# A minibinder for a DUF2147 domain-containing protein

The surface covered by the binder consisted of short stretches of strand and their neighbouring loops on a DUF2147 domain-containing protein from Aliidongia. The binder, 64 residues long, presented two helices and the loop between them. All structures and binding effects here came from computation, not measurement.

Target sequence: MILGLALAMGAGVFLPSMPARAAGDDITGWWFDQTKRAGILIEPCGQHLCGKVAWLREPLNPDGKPKVDANNPDAKLKTRPICQLPMIGGFNKTGQGEWEDGWIYNPEDGDTYKSRMVLQDDGTLKVRGFIGVPWLGKSQVWTRPPTTLTECTPA

Starting binder: SFTEEEMKRLKELEKKMKEYIKKGNPNDNEFGLKGLTDEQRKQLRKDEKEFLKLYDKYKEYKKQ

This is the structural model for those sequences.
């Protein structure tokens, strides 16, 4: 009676497909901004973290044209698409769940601010933009999208 | 050294910057300075530079 050995060698454990989960304090990948109007894709850039607007809930203006960086102070940049716009960068990891020394660009006002980020215990990302020193600013809470987003393509 | 006049100026600049941030984003739900005019944003950036110079000087004074 030759039992069990052939089944064990031939049977793979059938595992259900599981959703991706952040491991430890890895903040790369997709984030909704606080309003959920933009998807920010965070990725390494050299020894820093950077992020771009890689998805838009409403990619077109009411006139049917793609959204552009119209409030940028540099006239050469006013026509660049919001799709794939560099939005955050320069972040250095300074502790578990903590990133500092970054910048954040806000296309709504055309300004760039100093920034820090903290991964919160509930898996959300607290993103602070500030002027001068950290206590002169405001924070937003970014959340993981419930489903993987599709990167936009600049027109 | 760090004078009484420098400390007063540092506090004045901090107060001005807080007012700009409040005026720039009155709802507190959004980050940004959209509520400021271009001239106010220019003035804020000038004040930020002066503030940081004084704040760096203050930090060096505190080390002594």

Each variant added swaps to the best design so far and was compared with it.

## 1. L44M, R45Y and Y55E

In the binder's second helix, L44 rested on target I131, R45 bonded to target D111 and T112, and Y55 lay against target V133 and W135. The predicted effect of the swaps was a large reduction in binding. No reliable complex emerged, and no single swap could be blamed.

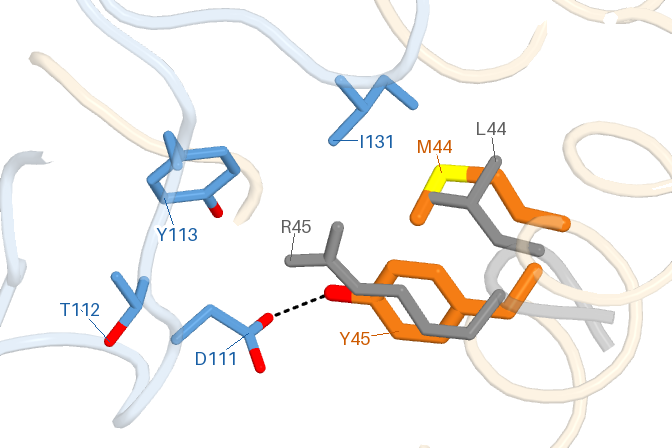
R45Y and L44M near target D111, T112, Y113 and I131, with old side chains gray, new ones orange and target residues blue. Dashes in these pictures mark polar contacts in a single prediction; the description keeps to bonds found in a majority of the models.

## 2. E14Q, I21V and L33N

In the first helix, E14 contacted target W135 and L136, and I21 contacted target I131 and L136. Loop residue L33 lay on target Y113 and made backbone hydrogen bonds to it and D109. Once swapped, the binder was predicted to hold far more loosely. It found no dependable placement, possibly because I21V and L33N both removed nonpolar surface.

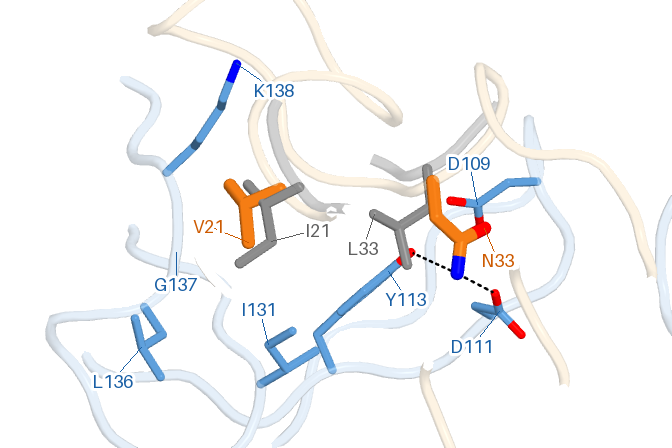
L33N and I21V near target D109, Y113, I131 and L136.

## 3. Y55L

The ring of binder Y55 covered target V133 and W135. With Y55L, computed binding came out about equal. Leucine only grazed V133, suggesting that the ring's contacts contributed little. Tyrosine stayed.

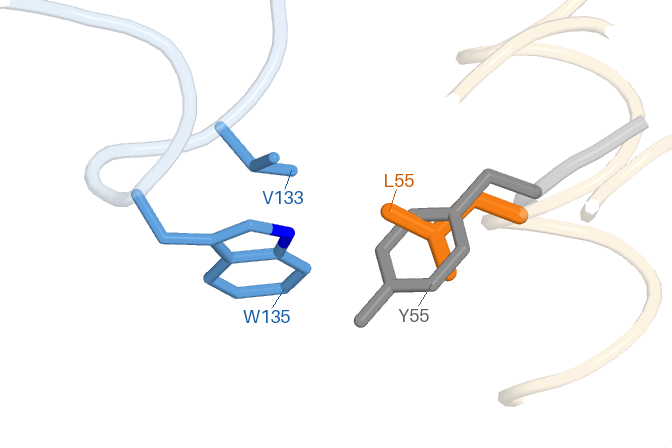
Y55L beside target V133 and W135.

## 4. N25S

Binder N25, in the loop, leaned on target K138. Modelled engagement of the target intensified with N25S, which was carried forward. Serine kept the contact, and both it and binder N27 gained backbone hydrogen bonds to K138, although binder D28 lost its salt bridge there and N29 its bond to target Q34. The smaller side chain may have let the loop settle closer.

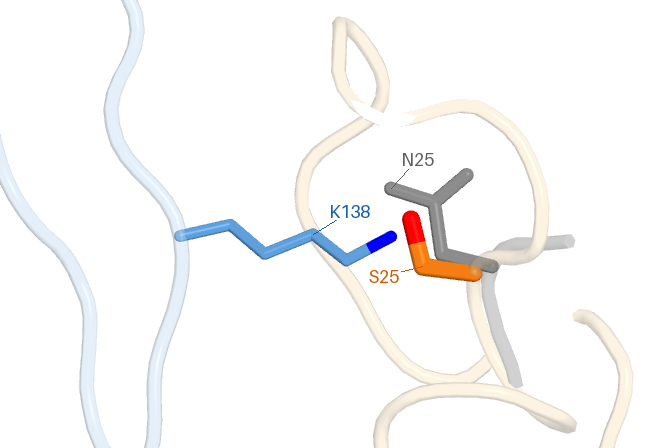
N25S beside target K138.

## 5. N29V, K34R and F51I

Binder N29 brushed target Q34 and Q140, K34 brushed target E108 and D109, and F51 sat on target V133 and L136. According to the model, these swaps likely diminished binding. V29 gained contacts and R34 paired with E108, but I51 lost V133 and scarcely reached L136. The lost aromatic packing may have outweighed the gains, though no swap was tested alone.

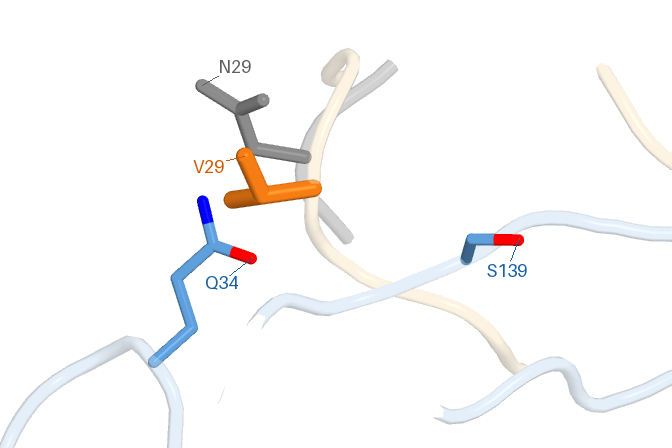
N29V beside target Q34 and S139.

## 6. F31I

From the loop, binder F31 reached target I104, Y113, G129, K138 and Q140, while its backbone bonded to N106. In the prediction, F31I looked like an improvement, and it was kept. Isoleucine retained the backbone bond and traded Y113 and K138 for target V127, R128 and S139. A compact, branched hydrophobe probably fitted these strands better than a flat ring.

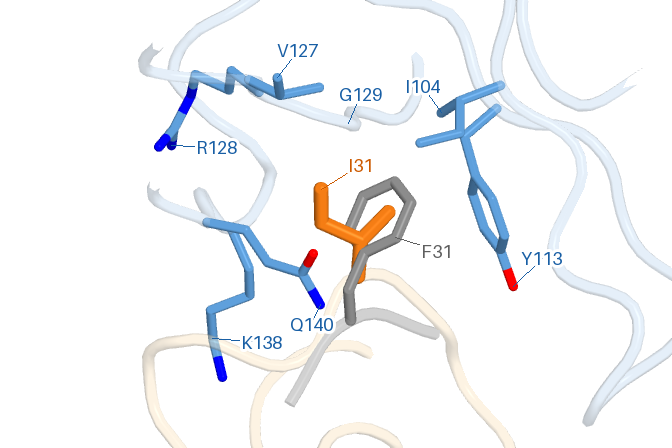
F31I among target I104, Y113, V127, R128, G129, K138 and Q140.

## 7. D28R

Binder D28 now only skimmed target K138 and S139. The computed effect of D28R was neutral, and aspartate stayed. Arginine was equally peripheral, which probably explained why reversing the charge mattered so little.

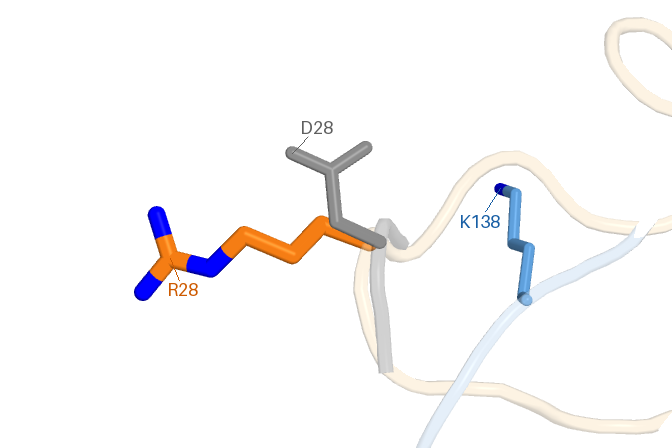
D28R near target K138.

## 8. D28Q, I31E and Y55L

Binder D28 lay at the margin, I31 nestled against the target's strands, and Y55 covered target V133 and W135. With these swaps in place, predicted binding was much looser, and no trustworthy complex formed. Y55L had been tolerated, as had another swap at 28, so suspicion fell on I31E: burying a charge in a nonpolar site is costly.

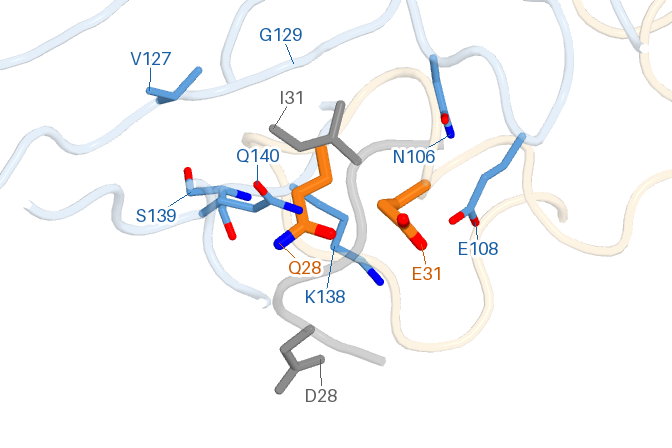
I31E and D28Q, overlaid on the earlier complex, near target N106, V127, G129, K138 and Q140.

## 9. L44Y

Binder L44 contacted target I131. With L44Y, computed binding came out weaker. Tyrosine still met I131, but binder E48 lost contact with that residue and L33 left target Y113. Despite new contacts elsewhere, the larger ring seemed to disturb its neighbours.

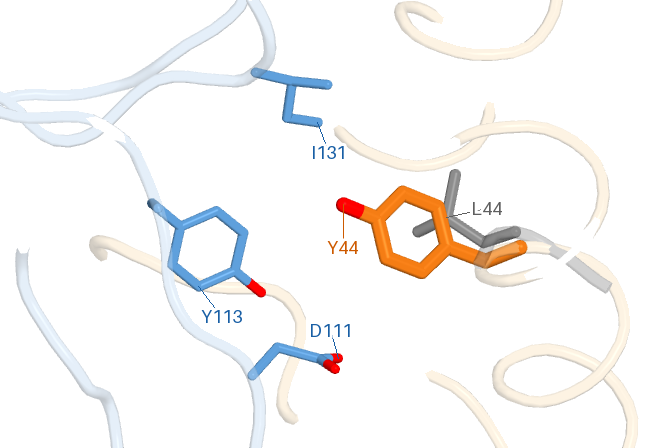
L44Y, with the old binder overlaid on the new complex, near target D111, Y113 and I131.

## 10. S25W

Binder S25 touched and hydrogen-bonded to target K138. Predicted engagement waned sharply with S25W. Tryptophan spread onto target Y113, G129 and G137, while binder N27 lost its bond to K138 and I31 lost target R128 and S139. The bulky ring probably crowded the loop, consistent with serine's earlier advantage over asparagine.

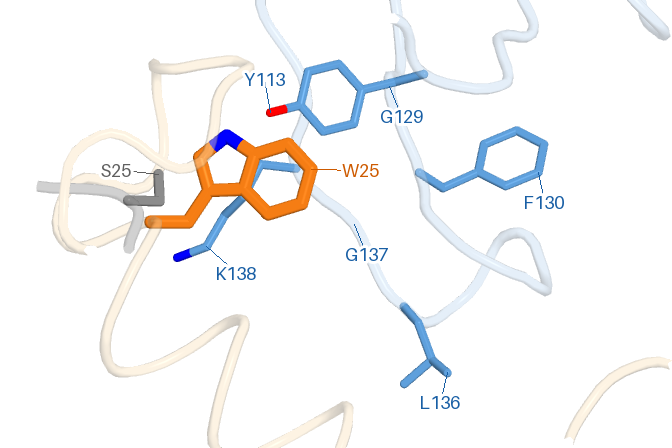
S25W among target Y113, G129, F130, L136, G137 and K138.

## 11. Y55F

Binder Y55 lay on target V133 and W135, and this swap removed only its hydroxyl. The model indicated that Y55F likely had no effect on binding. Phenylalanine kept both contacts, so the hydroxyl appeared dispensable. The swap was not retained.

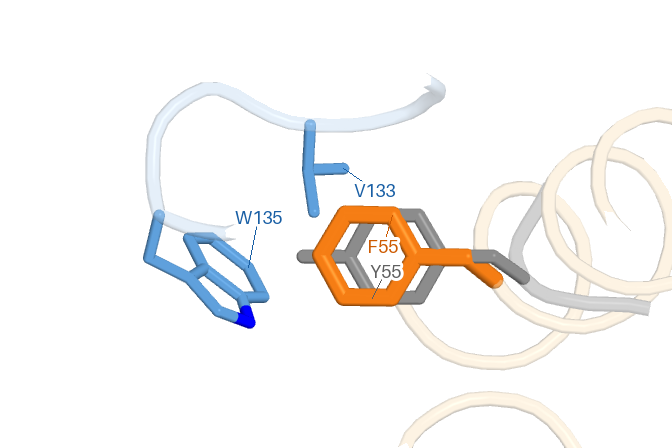
Y55F beside target V133 and W135.

## 12. E48H

In the second helix, binder E48 lay along target I131 and G132 and hydrogen-bonded to the G132 backbone. E48H looked like a long step backward in the model. Histidine kept only I131, from which binder M17 and L44 withdrew, and binder R45 lost its salt bridge to target D111. Glutamate's reach to the backbone probably anchored this region.

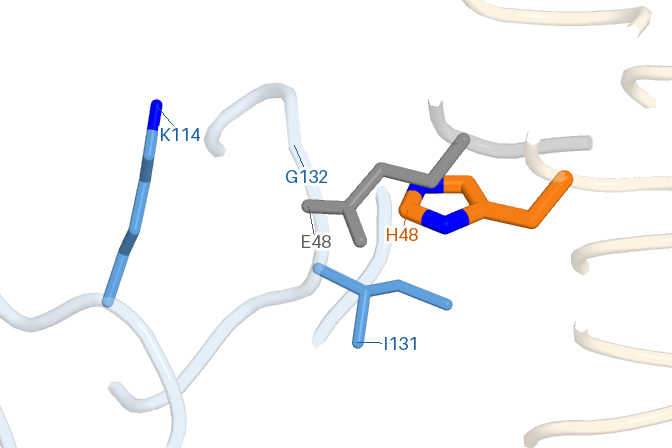
E48H near target K114, I131 and G132.

## 13. K34E

Binder K34 formed a salt bridge with target E108. The predicted effect of K34E was neutral, and lysine stayed. Glutamate sat near the like charge of target D109 but hydrogen-bonded to target N106, which may have compensated.

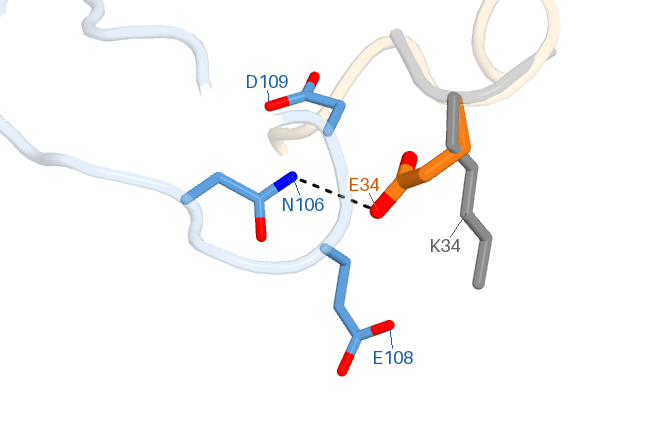
K34E near target N106, E108 and D109.

## 14. L33K

Binder L33 rested on target Y113, with backbone bonds to it and D109. Once lysine was introduced, the binder was expected to hold far more loosely. It shifted on the target, and K33 lost those contacts, merely brushing target E108. Leucine's nonpolar packing had probably held the loop's backbone in register.

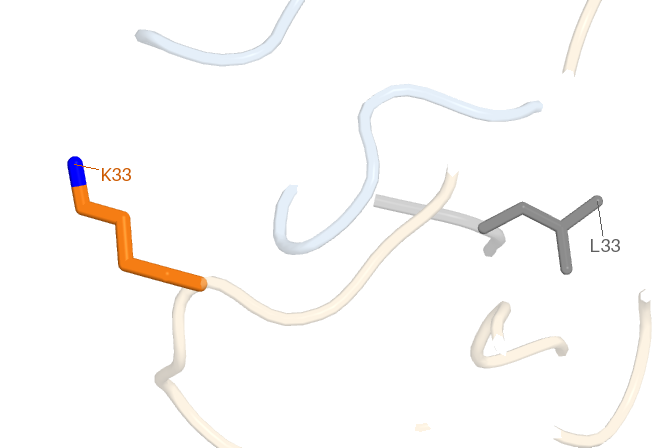
L33K, with the old binder overlaid on the new complex.

## 15. K22D, G32S and R41K

Binder K22, in the first helix, had no lasting target contact. Loop residue G32 skimmed target N106, D109 and Y113, and R41, in the second helix, touched D109. With these swaps, predicted binding came out stronger, and all were carried forward.

D22 formed a salt bridge with target K138, S32 hydrogen-bonded to D109, and K41 hardly met the target. Binder D28 also regained its bridge to K138, and E30 bonded to N106. Better polar pairing was a plausible cause, but the credit could not be divided.

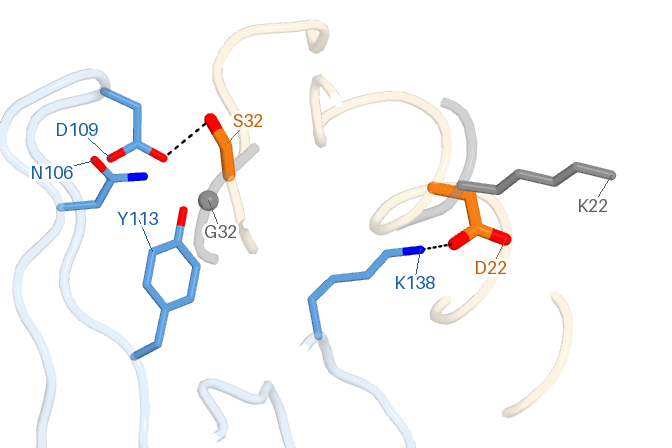
G32S and K22D near target N106, D109, Y113 and K138.

## 16. L44N

Binder L44 still rested on target I131. Modelled engagement fell steeply with L44N, leaving no reliable placement. Asparagine is near leucine in size but polar. Taken with L44Y, this suggested that the site needed both moderate size and nonpolar character.

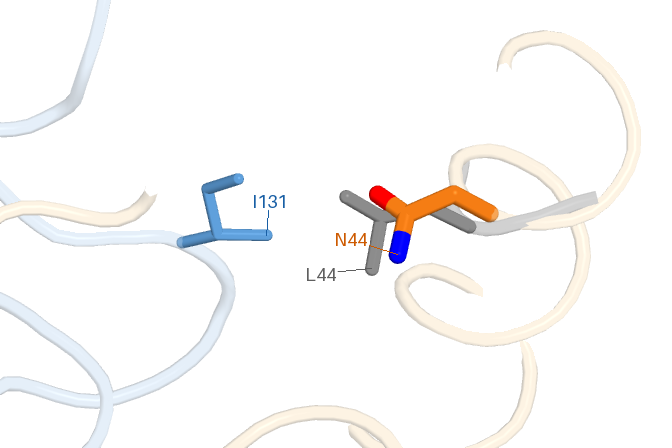
L44N, overlaid on the earlier complex, beside target I131.

## 17. D22W, S32W and K34Y

Binder D22 paired with target K138, S32 bonded to target D109, and K34 lightly touched target E108 and D109. By the model's account, these swaps likely diminished binding greatly. W32 reached target M87, I104, N106 and Y113, and Y34 bonded to N106 and E108. However, the salt bridges to K138 and the serine's hydrogen bond vanished, and binder I21 left target I131. Added aromatic contact apparently could not replace them.

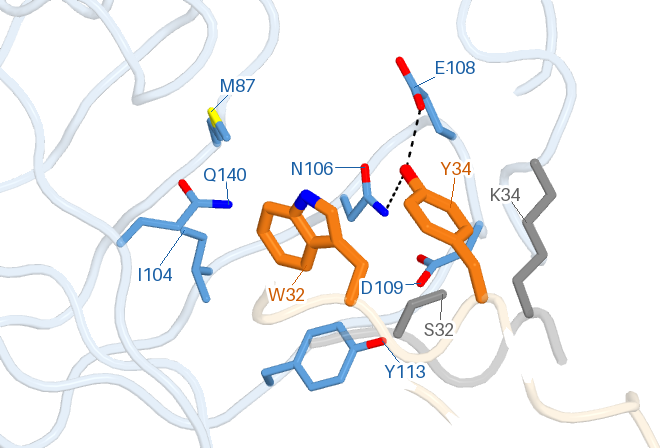
S32W and K34Y near target M87, I104, N106, E108, D109 and Y113.

## 18. E14Q

Binder E14 hydrogen-bonded to target W135 and touched L136. In the prediction, E14Q made no real difference, and glutamate stayed. Glutamine preserved both contacts, so the charge seemed unnecessary. This pointed to I21V or L33N as the likelier trouble in variant 2.

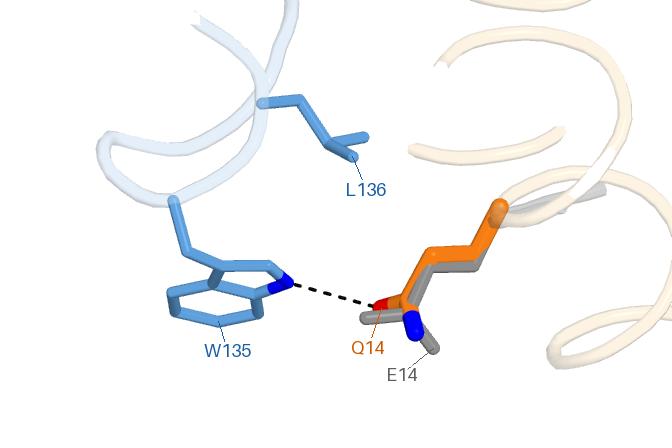
E14Q beside target W135 and L136.

## 19. M17K, D28N and Y55D

Binder M17 lay against target I131 and L136, D28 paired with target K138, and Y55 covered target V133 and W135. The computed effect was a large reduction in binding, with no dependable complex. M17K and Y55D both brought charge to nonpolar surface, a likely cost, though their effects could not be separated from that of D28N.

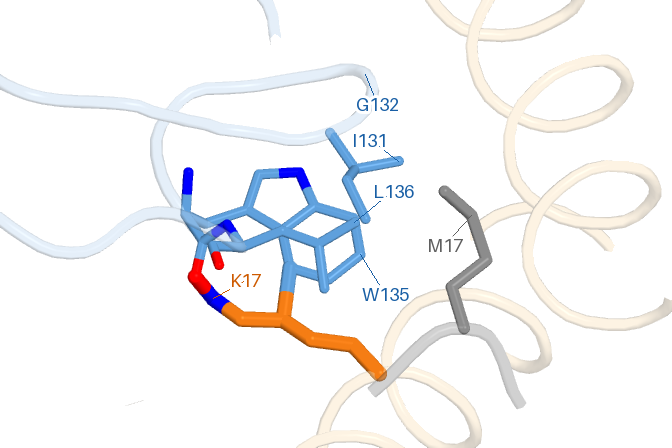
M17K near target I131, G132, W135 and L136.

## The resulting design

The best design overall was variant 15, carrying K22D, N25S, F31I, G32S and R41K. Its predicted binding was far better than that of the starting binder, and its interface was modelled with confidence.

Final binder: SFTEEEMKRLKELEKKMKEYIDKGSPNDNEISLKGLTDEQKKQLRKDEKEFLKLYDKYKEYKKQ

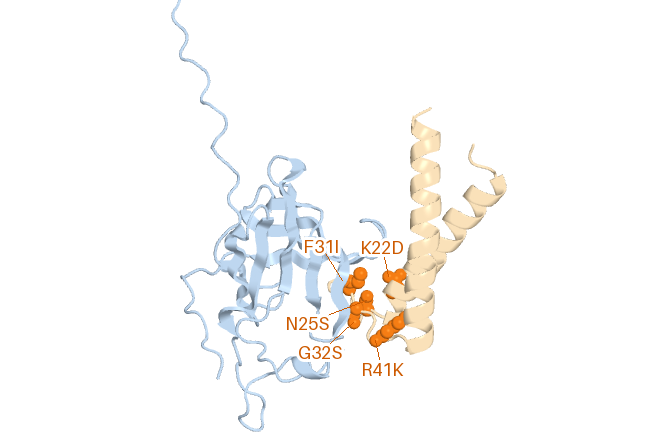
The final complex, with the target pale blue, the binder pale orange and side chains that differ from the start shown as orange spheres.

## What this target wants from a binder

The predictions favored nonpolar cover for target Y113, I131 and L136, supplied by binder M17, I21, I31, L33 and L44. Isoleucine was preferred at binder position 31 and leucine at 33 and 44. Target V133 was covered by binder F51 and Y55, although leucine or phenylalanine served about equally at 55.

Around this core, the models favored a small residue at binder position 25 and glutamate at 48, bonded to the backbone of target G132. Binder D22 facing target K138 and S32 facing target D109 were supported only as part of a group of swaps. Binder positions 14, 28 and 34 each tolerated a change of charge.

The predictions argued against bulky rings at binder positions 25 and 44, histidine at 48, lysine at 33 and asparagine at 44. Charges at 17, 31 and 55 were also suspect, though tried only in combination.